# Nanobody edits against a four-helix bundle protein

The target is a four-helix bundle protein from Candidatus Levybacteria, or possibly one domain of it.

Target sequence: MSIEVSHYIERRIINLLLFAMELKKEVPLTNVNFVLINQITRTIKSLEQIYKKAREKREGEEGTMEDVRKEAQDTRYWVRILKETNNSRFYKLIDELEDESEELIRIFSRIISMN

Starting nanobody, numbered sequentially along the chain: QVQLVESGGGLVQPGGSLRLSCAASGSISRRNFLGWYRQAPGKQRELVAHITGRGLASYADSVKGRFTISRDNAKNTVYLQMNSLKPEDTAVYYCNELGLVFDDDNRPVIRPANSWGQGTQVTVSS

Predicted complex (target, then binder):
Amino acid sequence: MSIEVSHYIERRIINLLLFAMELKKEVPLTNVNFVLINQITRTIKSLEQIYKKAREKREGEEGTMEDVRKEAQDTRYWVRILKETNNSRFYKLIDELEDESEELIRIFSRIISMN
Amino acid sequence: QVQLVESGGGLVQPGGSLRLSCAASGSISRRNFLGWYRQAPGKQRELVAHITGRGLASYADSVKGRFTISRDNAKNTVYLQMNSLKPEDTAVYYCNELGLVFDDDNRPVIRPANSWGQGTQVTVSS
């Protein structure tokens, strides 16, 4: 009937992973781009796993929303590096990935501040 | 602002099929989730399927295996293929954007956009 917030967020993280994989096909095939996009996809996969644990976390258990936000921040860091190492004609695509990572960070920050 | 127009409804017999279309007046962001909703007479509007910008689909239990949502970003269009239709699928079908917002208590909730199209009528009757 309705969508749970946790399912929406998980879908959004998986959508981000799919976007990073698509971007791999769109940017030039350089060694730098290969390394950076592989790093980006690795951090997004980690983000998804950490989020799954955090949404089920009970008081005193590991896997916090702060850990989720940190992993999203790591994703944004690598996306910014990717932008700095590519020609400006690719910025529209890279900016979309950065904007999505920033929006996830905002969502997680606001969820954290609820507590 | 993107306006969404539904089409493809009609009258079909039980077990029949229909394909609904949701055409956007502007570019649909790859970030936007789009959902198909339905409203039967006297009932609240309910979400039956949604799709992410990259094609990740989800379904209500009542339509799983019978309905398929898909998205063609080049045509700015989202589709709902409805198979094995039942009388309880009779409703006006709407498409809308789907997003996370925070309510007055700062709690996250999932809401459709405030404006709705006219919808498209689906009637399943013998």

All structures and changes in binding described here are computed predictions, not measurements.

## L56E/A57D

With L56E/A57D in CDR2, the design ranks about level with the starting nanobody. Binder Leu56 packs against target Arg11 and Ile14, whereas Glu56 forms a salt bridge with Arg11 and gives up Ile14. Binder Asp57 finds no steady partner, and binder Thr52 loses its hold on target Asn15. The new charge pair may simply offset these losses, and the starting design remains the current lead.

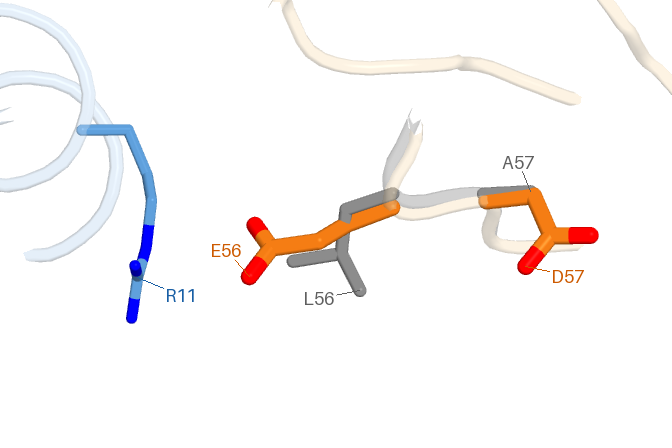
L56E/A57D beside target Arg11, with the old binder laid onto the new pose, old side chains in gray, new ones in orange and target residues in blue. In every panel, a dashed line is a polar contact in that particular model; some don't hold up in repeat predictions, and the text doesn't count them.

## R30S/S58N

R30S/S58N leaves predicted binding essentially unchanged and is not kept. In CDR1, Ser30 loses the salt bridge that Arg30 makes with target Glu96. In CDR2, Asn58 rests against target Arg11 where Ser58 forms a hydrogen bond. Neither polar interaction appears essential at this stage.

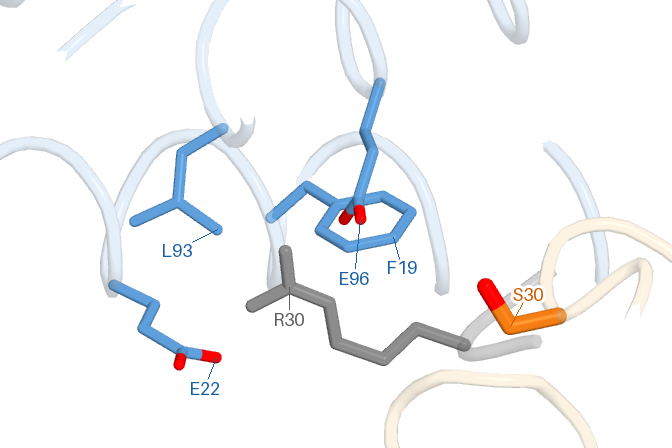
R30S with target Phe19, Glu22, Leu93 and Glu96.

## F102Y/P108Y/I110L

The CDR3 edits F102Y/P108Y/I110L are computed to be strongly unfavorable. In the current lead, Phe102 lies against target Arg110 and Ile111, Pro108 against target Val5 and Met114, and Ile110 against target Ile3, Val5 and Tyr8. The variant has no reliable pose, so its contacts cannot explain the result. Added bulk or a changed loop shape may disturb this largely nonpolar fit.

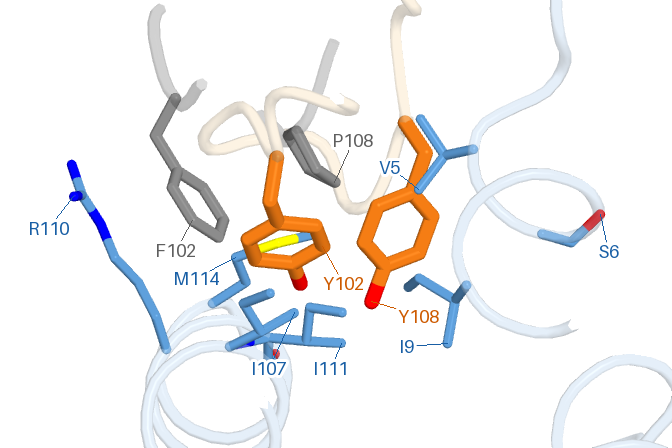
P108Y and F102Y laid onto the earlier design's pose, near target Val5, Ile107, Arg110, Ile111 and Met114.

## F33V/T52V/L98V

F33V/T52V/L98V, which places a valine in each CDR, ranks higher and becomes the current lead. Val33 keeps the contacts of Phe33 with target Tyr8 and Arg12 but releases Arg11. Val52 trades the hydrogen bond from Thr52 to target Asn15 for packing across Arg11, Arg12 and Asn15. Position 98 leaves target Ile3 for Tyr8, adding a backbone hydrogen bond, while binder Leu47 and His50 also leave Ile3. Compact, branched side chains may let the nanobody settle better along this helix, though no edit can be credited alone.

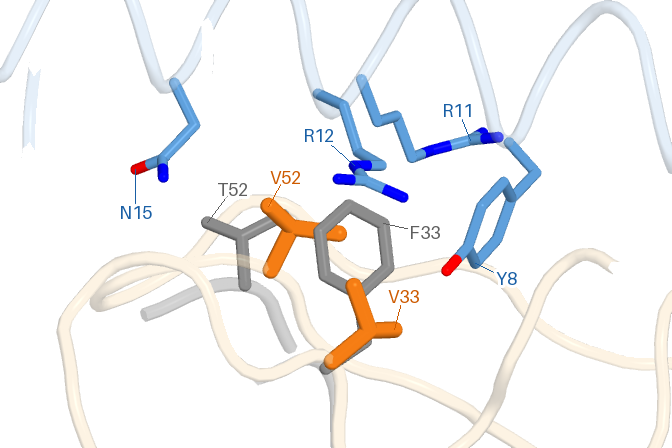
F33V and T52V with target Tyr8, Arg11, Arg12 and Asn15.

## R31N/L100I

The design carrying R31N/L100I ranks about the same as the current lead, which stays. Binder Arg31 forms a salt bridge with target Glu100 but sits close to the like-charged target Arg12. Asn31 gives up both, and hydrogen-bonds to target Asn15 and the backbone of Glu96. In CDR3, Ile100 keeps the contacts of Leu100 with target Tyr8 and Ile9 but loses Ile107. Gains and losses plausibly cancel.

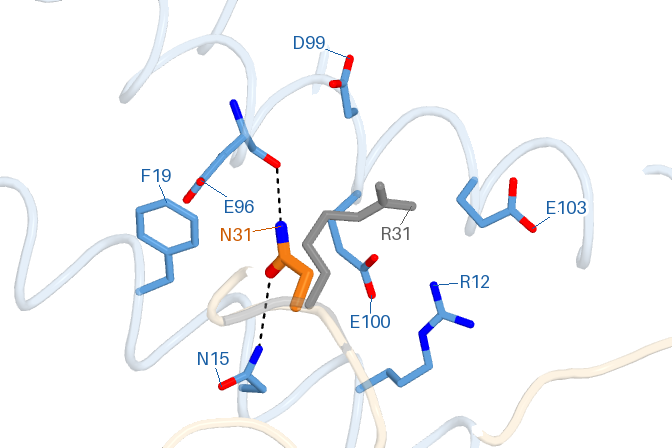
R31N among target Arg12, Asn15, Phe19, Glu96, Asp99 and Glu100.

## V52A/N106D

V52A/N106D is predicted to bind much worse. Binder Ala52 still meets target Asn15 but no longer reaches Arg11 or Arg12. In CDR3, Asp106 turns the hydrogen bond from Asn106 to target Arg110 into a salt bridge. Lost packing at position 52 is a plausible cause, although a cost from the new charge cannot be excluded.

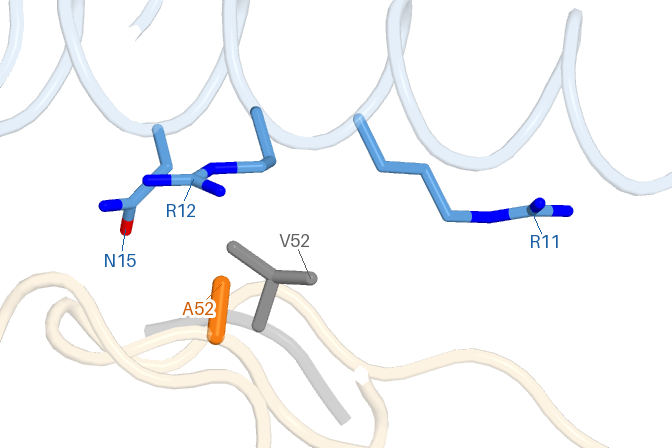
V52A with target Arg11, Arg12 and Asn15.

## L56H/I110W

L56H/I110W ranks far lower. In the current lead, Leu56 contacts target Ile14 and Asn15, and Ile110 contacts target Glu4, Val5 and Tyr8. The variant cannot be placed with confidence, leaving the cause open. Rigid rings may fit poorly where these aliphatic side chains sit.

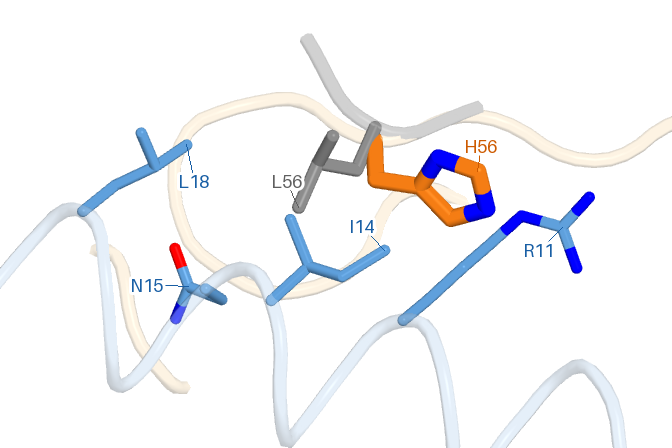
L56H laid onto the earlier design's pose, near target Arg11, Ile14, Asn15 and Leu18.

## R31K/N106V

Predicted binding is much worse with R31K/N106V. Binder Lys31 keeps its charge and still touches target Glu100, but loses the salt bridge and the contacts Arg31 makes with target Glu96 and Asp99. Binder Val106 drops the hydrogen bond to target Arg110, and binder Val98 stops packing against target Tyr8. Lysine may reproduce neither the broad contact of arginine nor the substitute hydrogen bonds of asparagine, but its effect is not isolated.

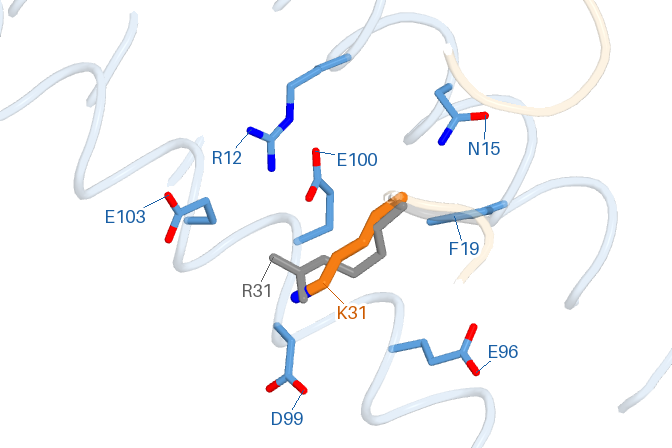
R31K near target Arg12, Glu96, Asp99 and Glu100.

## F102D/P108I

The pair F102D/P108I is computed to be highly unfavorable. Binder Asp102 gains a salt bridge to target Arg110 but loses the packing of Phe102 against Arg110 and Ile111. Binder Ile108 retains target Val5 and Met114 while losing Met1. A charge pair is probably a poor substitute for an aromatic ring here, and removing proline may also loosen CDR3.

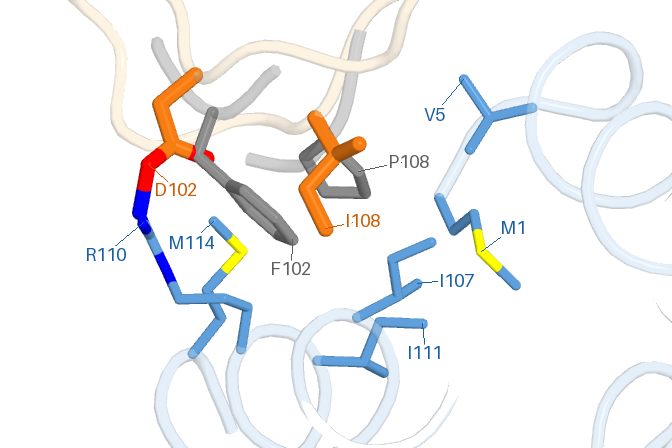
P108I and F102D with target Met1, Val5, Ile107, Arg110, Ile111 and Met114.

## R31F/P108F

R31F/P108F ranks far below the current lead. The edits remove binder Arg31 from the acidic patch of target Glu96, Asp99 and Glu100, and binder Pro108 from target Met1, Val5 and Met114. No dependable pose emerges to show why. Phenylalanine cannot pair with carboxylates and may be too large for the proline site.

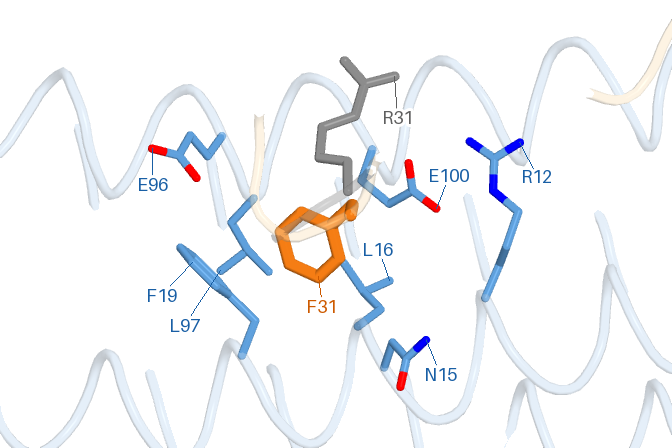
R31F near target Arg12, Phe19, Glu96 and Glu100.

## L56F/N106G

L56F/N106G is predicted to bind worse. Binder Phe56 keeps target Ile14 and exchanges Asn15 for Arg11, while binder Gly106 loses the hydrogen bond to target Arg110. Binder Arg31 also loses contact with target Asp99. These modest shifts do not identify which edit is responsible.

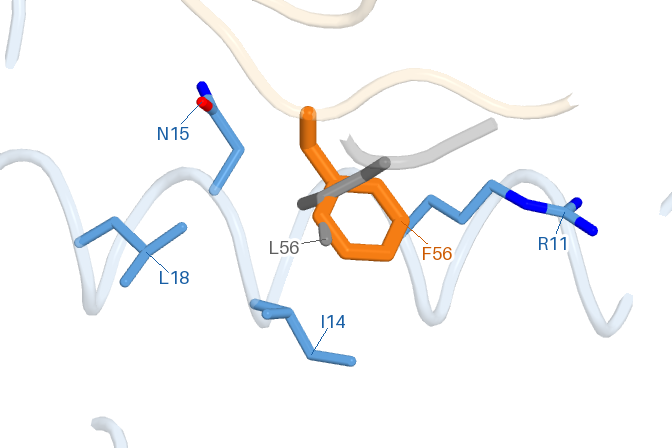
L56F with target Arg11, Ile14, Asn15 and Leu18.

## R54F/N106G

R54F/N106G is computed to be favorable and becomes the current lead. In CDR2, Arg54 offers a salt bridge to target Glu22. Phe54 instead spreads over target Asn15, Leu18, Phe19 and Glu22, with a backbone hydrogen bond to Asn15. Binder Gly106 again gives up target Arg110 and only grazes Met114. Since the preceding design shares N106G, the comparison suggests that phenylalanine is better placed at 54 than at 56, probably because it covers the nonpolar target Leu18 and Phe19.

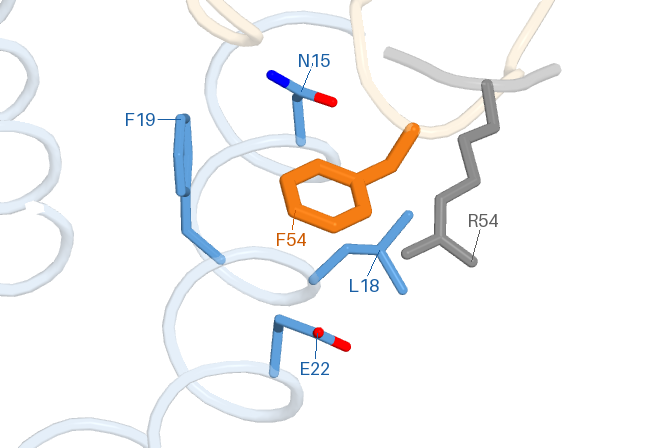
R54F with target Asn15, Leu18, Phe19 and Glu22.

## R30K/G99R

With R30K/G99R the design ranks higher, and it takes over as the current lead. Binder Lys30 keeps the backbone hydrogen bond to target Asn15 and the Phe19 contact that Arg30 now makes. It adds a salt bridge to target Glu22, the former partner of binder Arg54. In CDR3, Arg99 only brushes target Tyr8, as Gly99 does, while binder Ala57 and Ser58 gain hydrogen bonds to target Arg11. The new salt bridge is a plausible contributor, but an indirect effect of Arg99 remains possible.

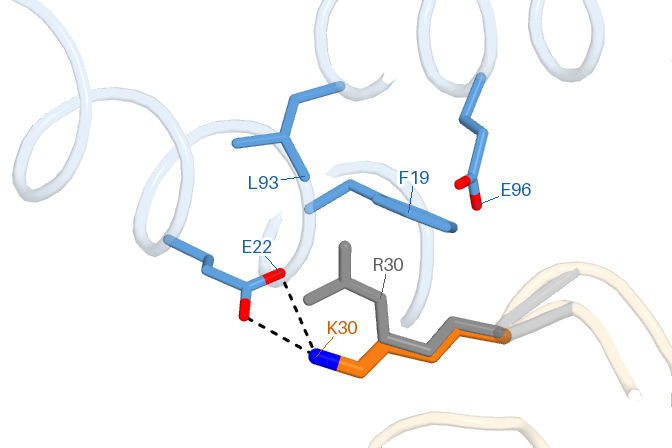
R30K with target Phe19, Glu22, Leu93 and Glu96.

## R31Y/R99Q/I110W

R31Y/R99Q/I110W is predicted to bind far worse and yields no trustworthy pose. In the current lead, Arg31 engages target Phe19, Glu96, Asp99 and Glu100, Arg99 makes little contact, and Ile110 lies against target Glu4 and Tyr8. The result echoes earlier designs with an aromatic residue at binder position 31 or 110, without isolating either.

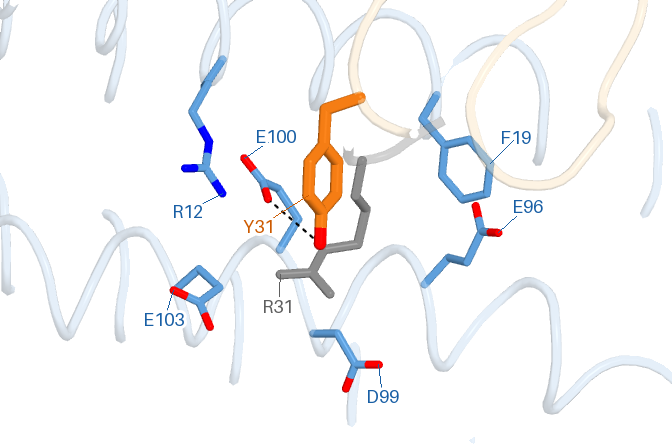
R31Y near target Arg12, Phe19, Glu96, Asp99 and Glu100.

## K30Q/V98T/L100V

The design with K30Q/V98T/L100V ranks much lower. Binder Gln30 loses the salt bridge to target Glu22 while gaining a backbone hydrogen bond with Glu96. Binder Thr98 adds a hydrogen bond to target Tyr8, but the shorter Val100 no longer reaches target Ile9. The hydrogen bonds from binder Ala57 and Ser58 to target Arg11 also disappear. The new polar contacts apparently fail to repay these losses.

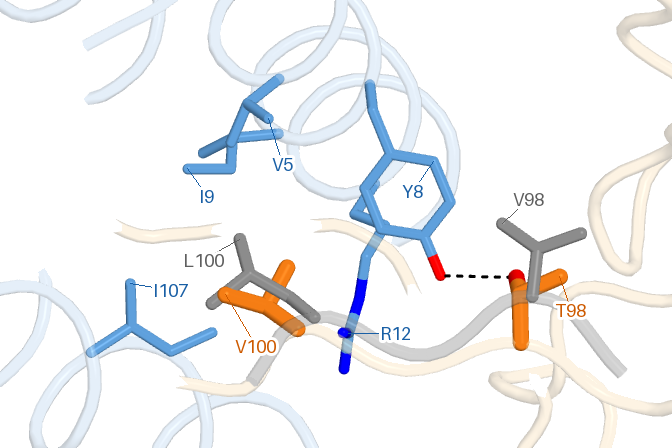
L100V and V98T with target Val5, Tyr8, Ile9, Arg12 and Ile107.

## What the target wants from a binder

The best design combines F33V/T52V/L98V, R54F/N106G and R30K/G99R. It is predicted to bind far better than the starting nanobody, and its interface is modelled with confidence.

Final sequence: QVQLVESGGGLVQPGGSLRLSCAASGSISKRNVLGWYRQAPGKQRELVAHIVGFGLASYADSVKGRFTISRDNAKNTVYLQMNSLKPEDTAVYYCNEVRLVFDDDGRPVIRPANSWGQGTQVTVSS

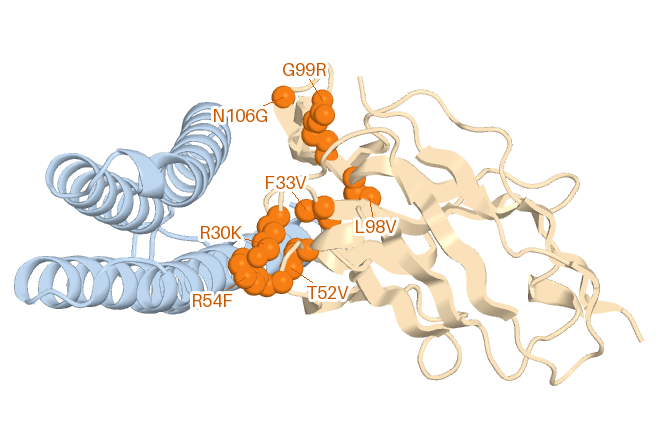
The whole final complex, with the target in pale blue, the binder in pale orange and side chains that differ from the start as orange spheres.

The predictions favor close nonpolar packing along the target helix running from Tyr8 to Glu22. Valines at binder positions 33, 52 and 98 fit around target Tyr8, Arg11, Arg12 and Asn15. Binder Leu56 covers target Ile14, and binder Phe54 covers target Leu18 and Phe19. Backbone hydrogen bonds to target Tyr8, Arg11 and Asn15 accompany this packing.

In CDR3, the favored side chains are Leu100 or its isoleucine counterpart against target Tyr8 and Ile9, and Phe102 against target Ile107, Arg110 and Ile111. Binder Pro108 and Ile110 cover the target's amino-terminal end. In CDR1, Lys30 pairs with target Glu22 and Arg31 with target Glu100, although asparagine at 31 appears tolerated.

The predictions disfavor designs with aromatic rings at binder positions 31, 56, 108 or 110, or with shortened side chains at 52 or 100. Acidic residues that pair with target Arg11 or Arg110 bring no computed gain in the combinations tried. Because every design changes several residues, these preferences are inferences from groups of edits.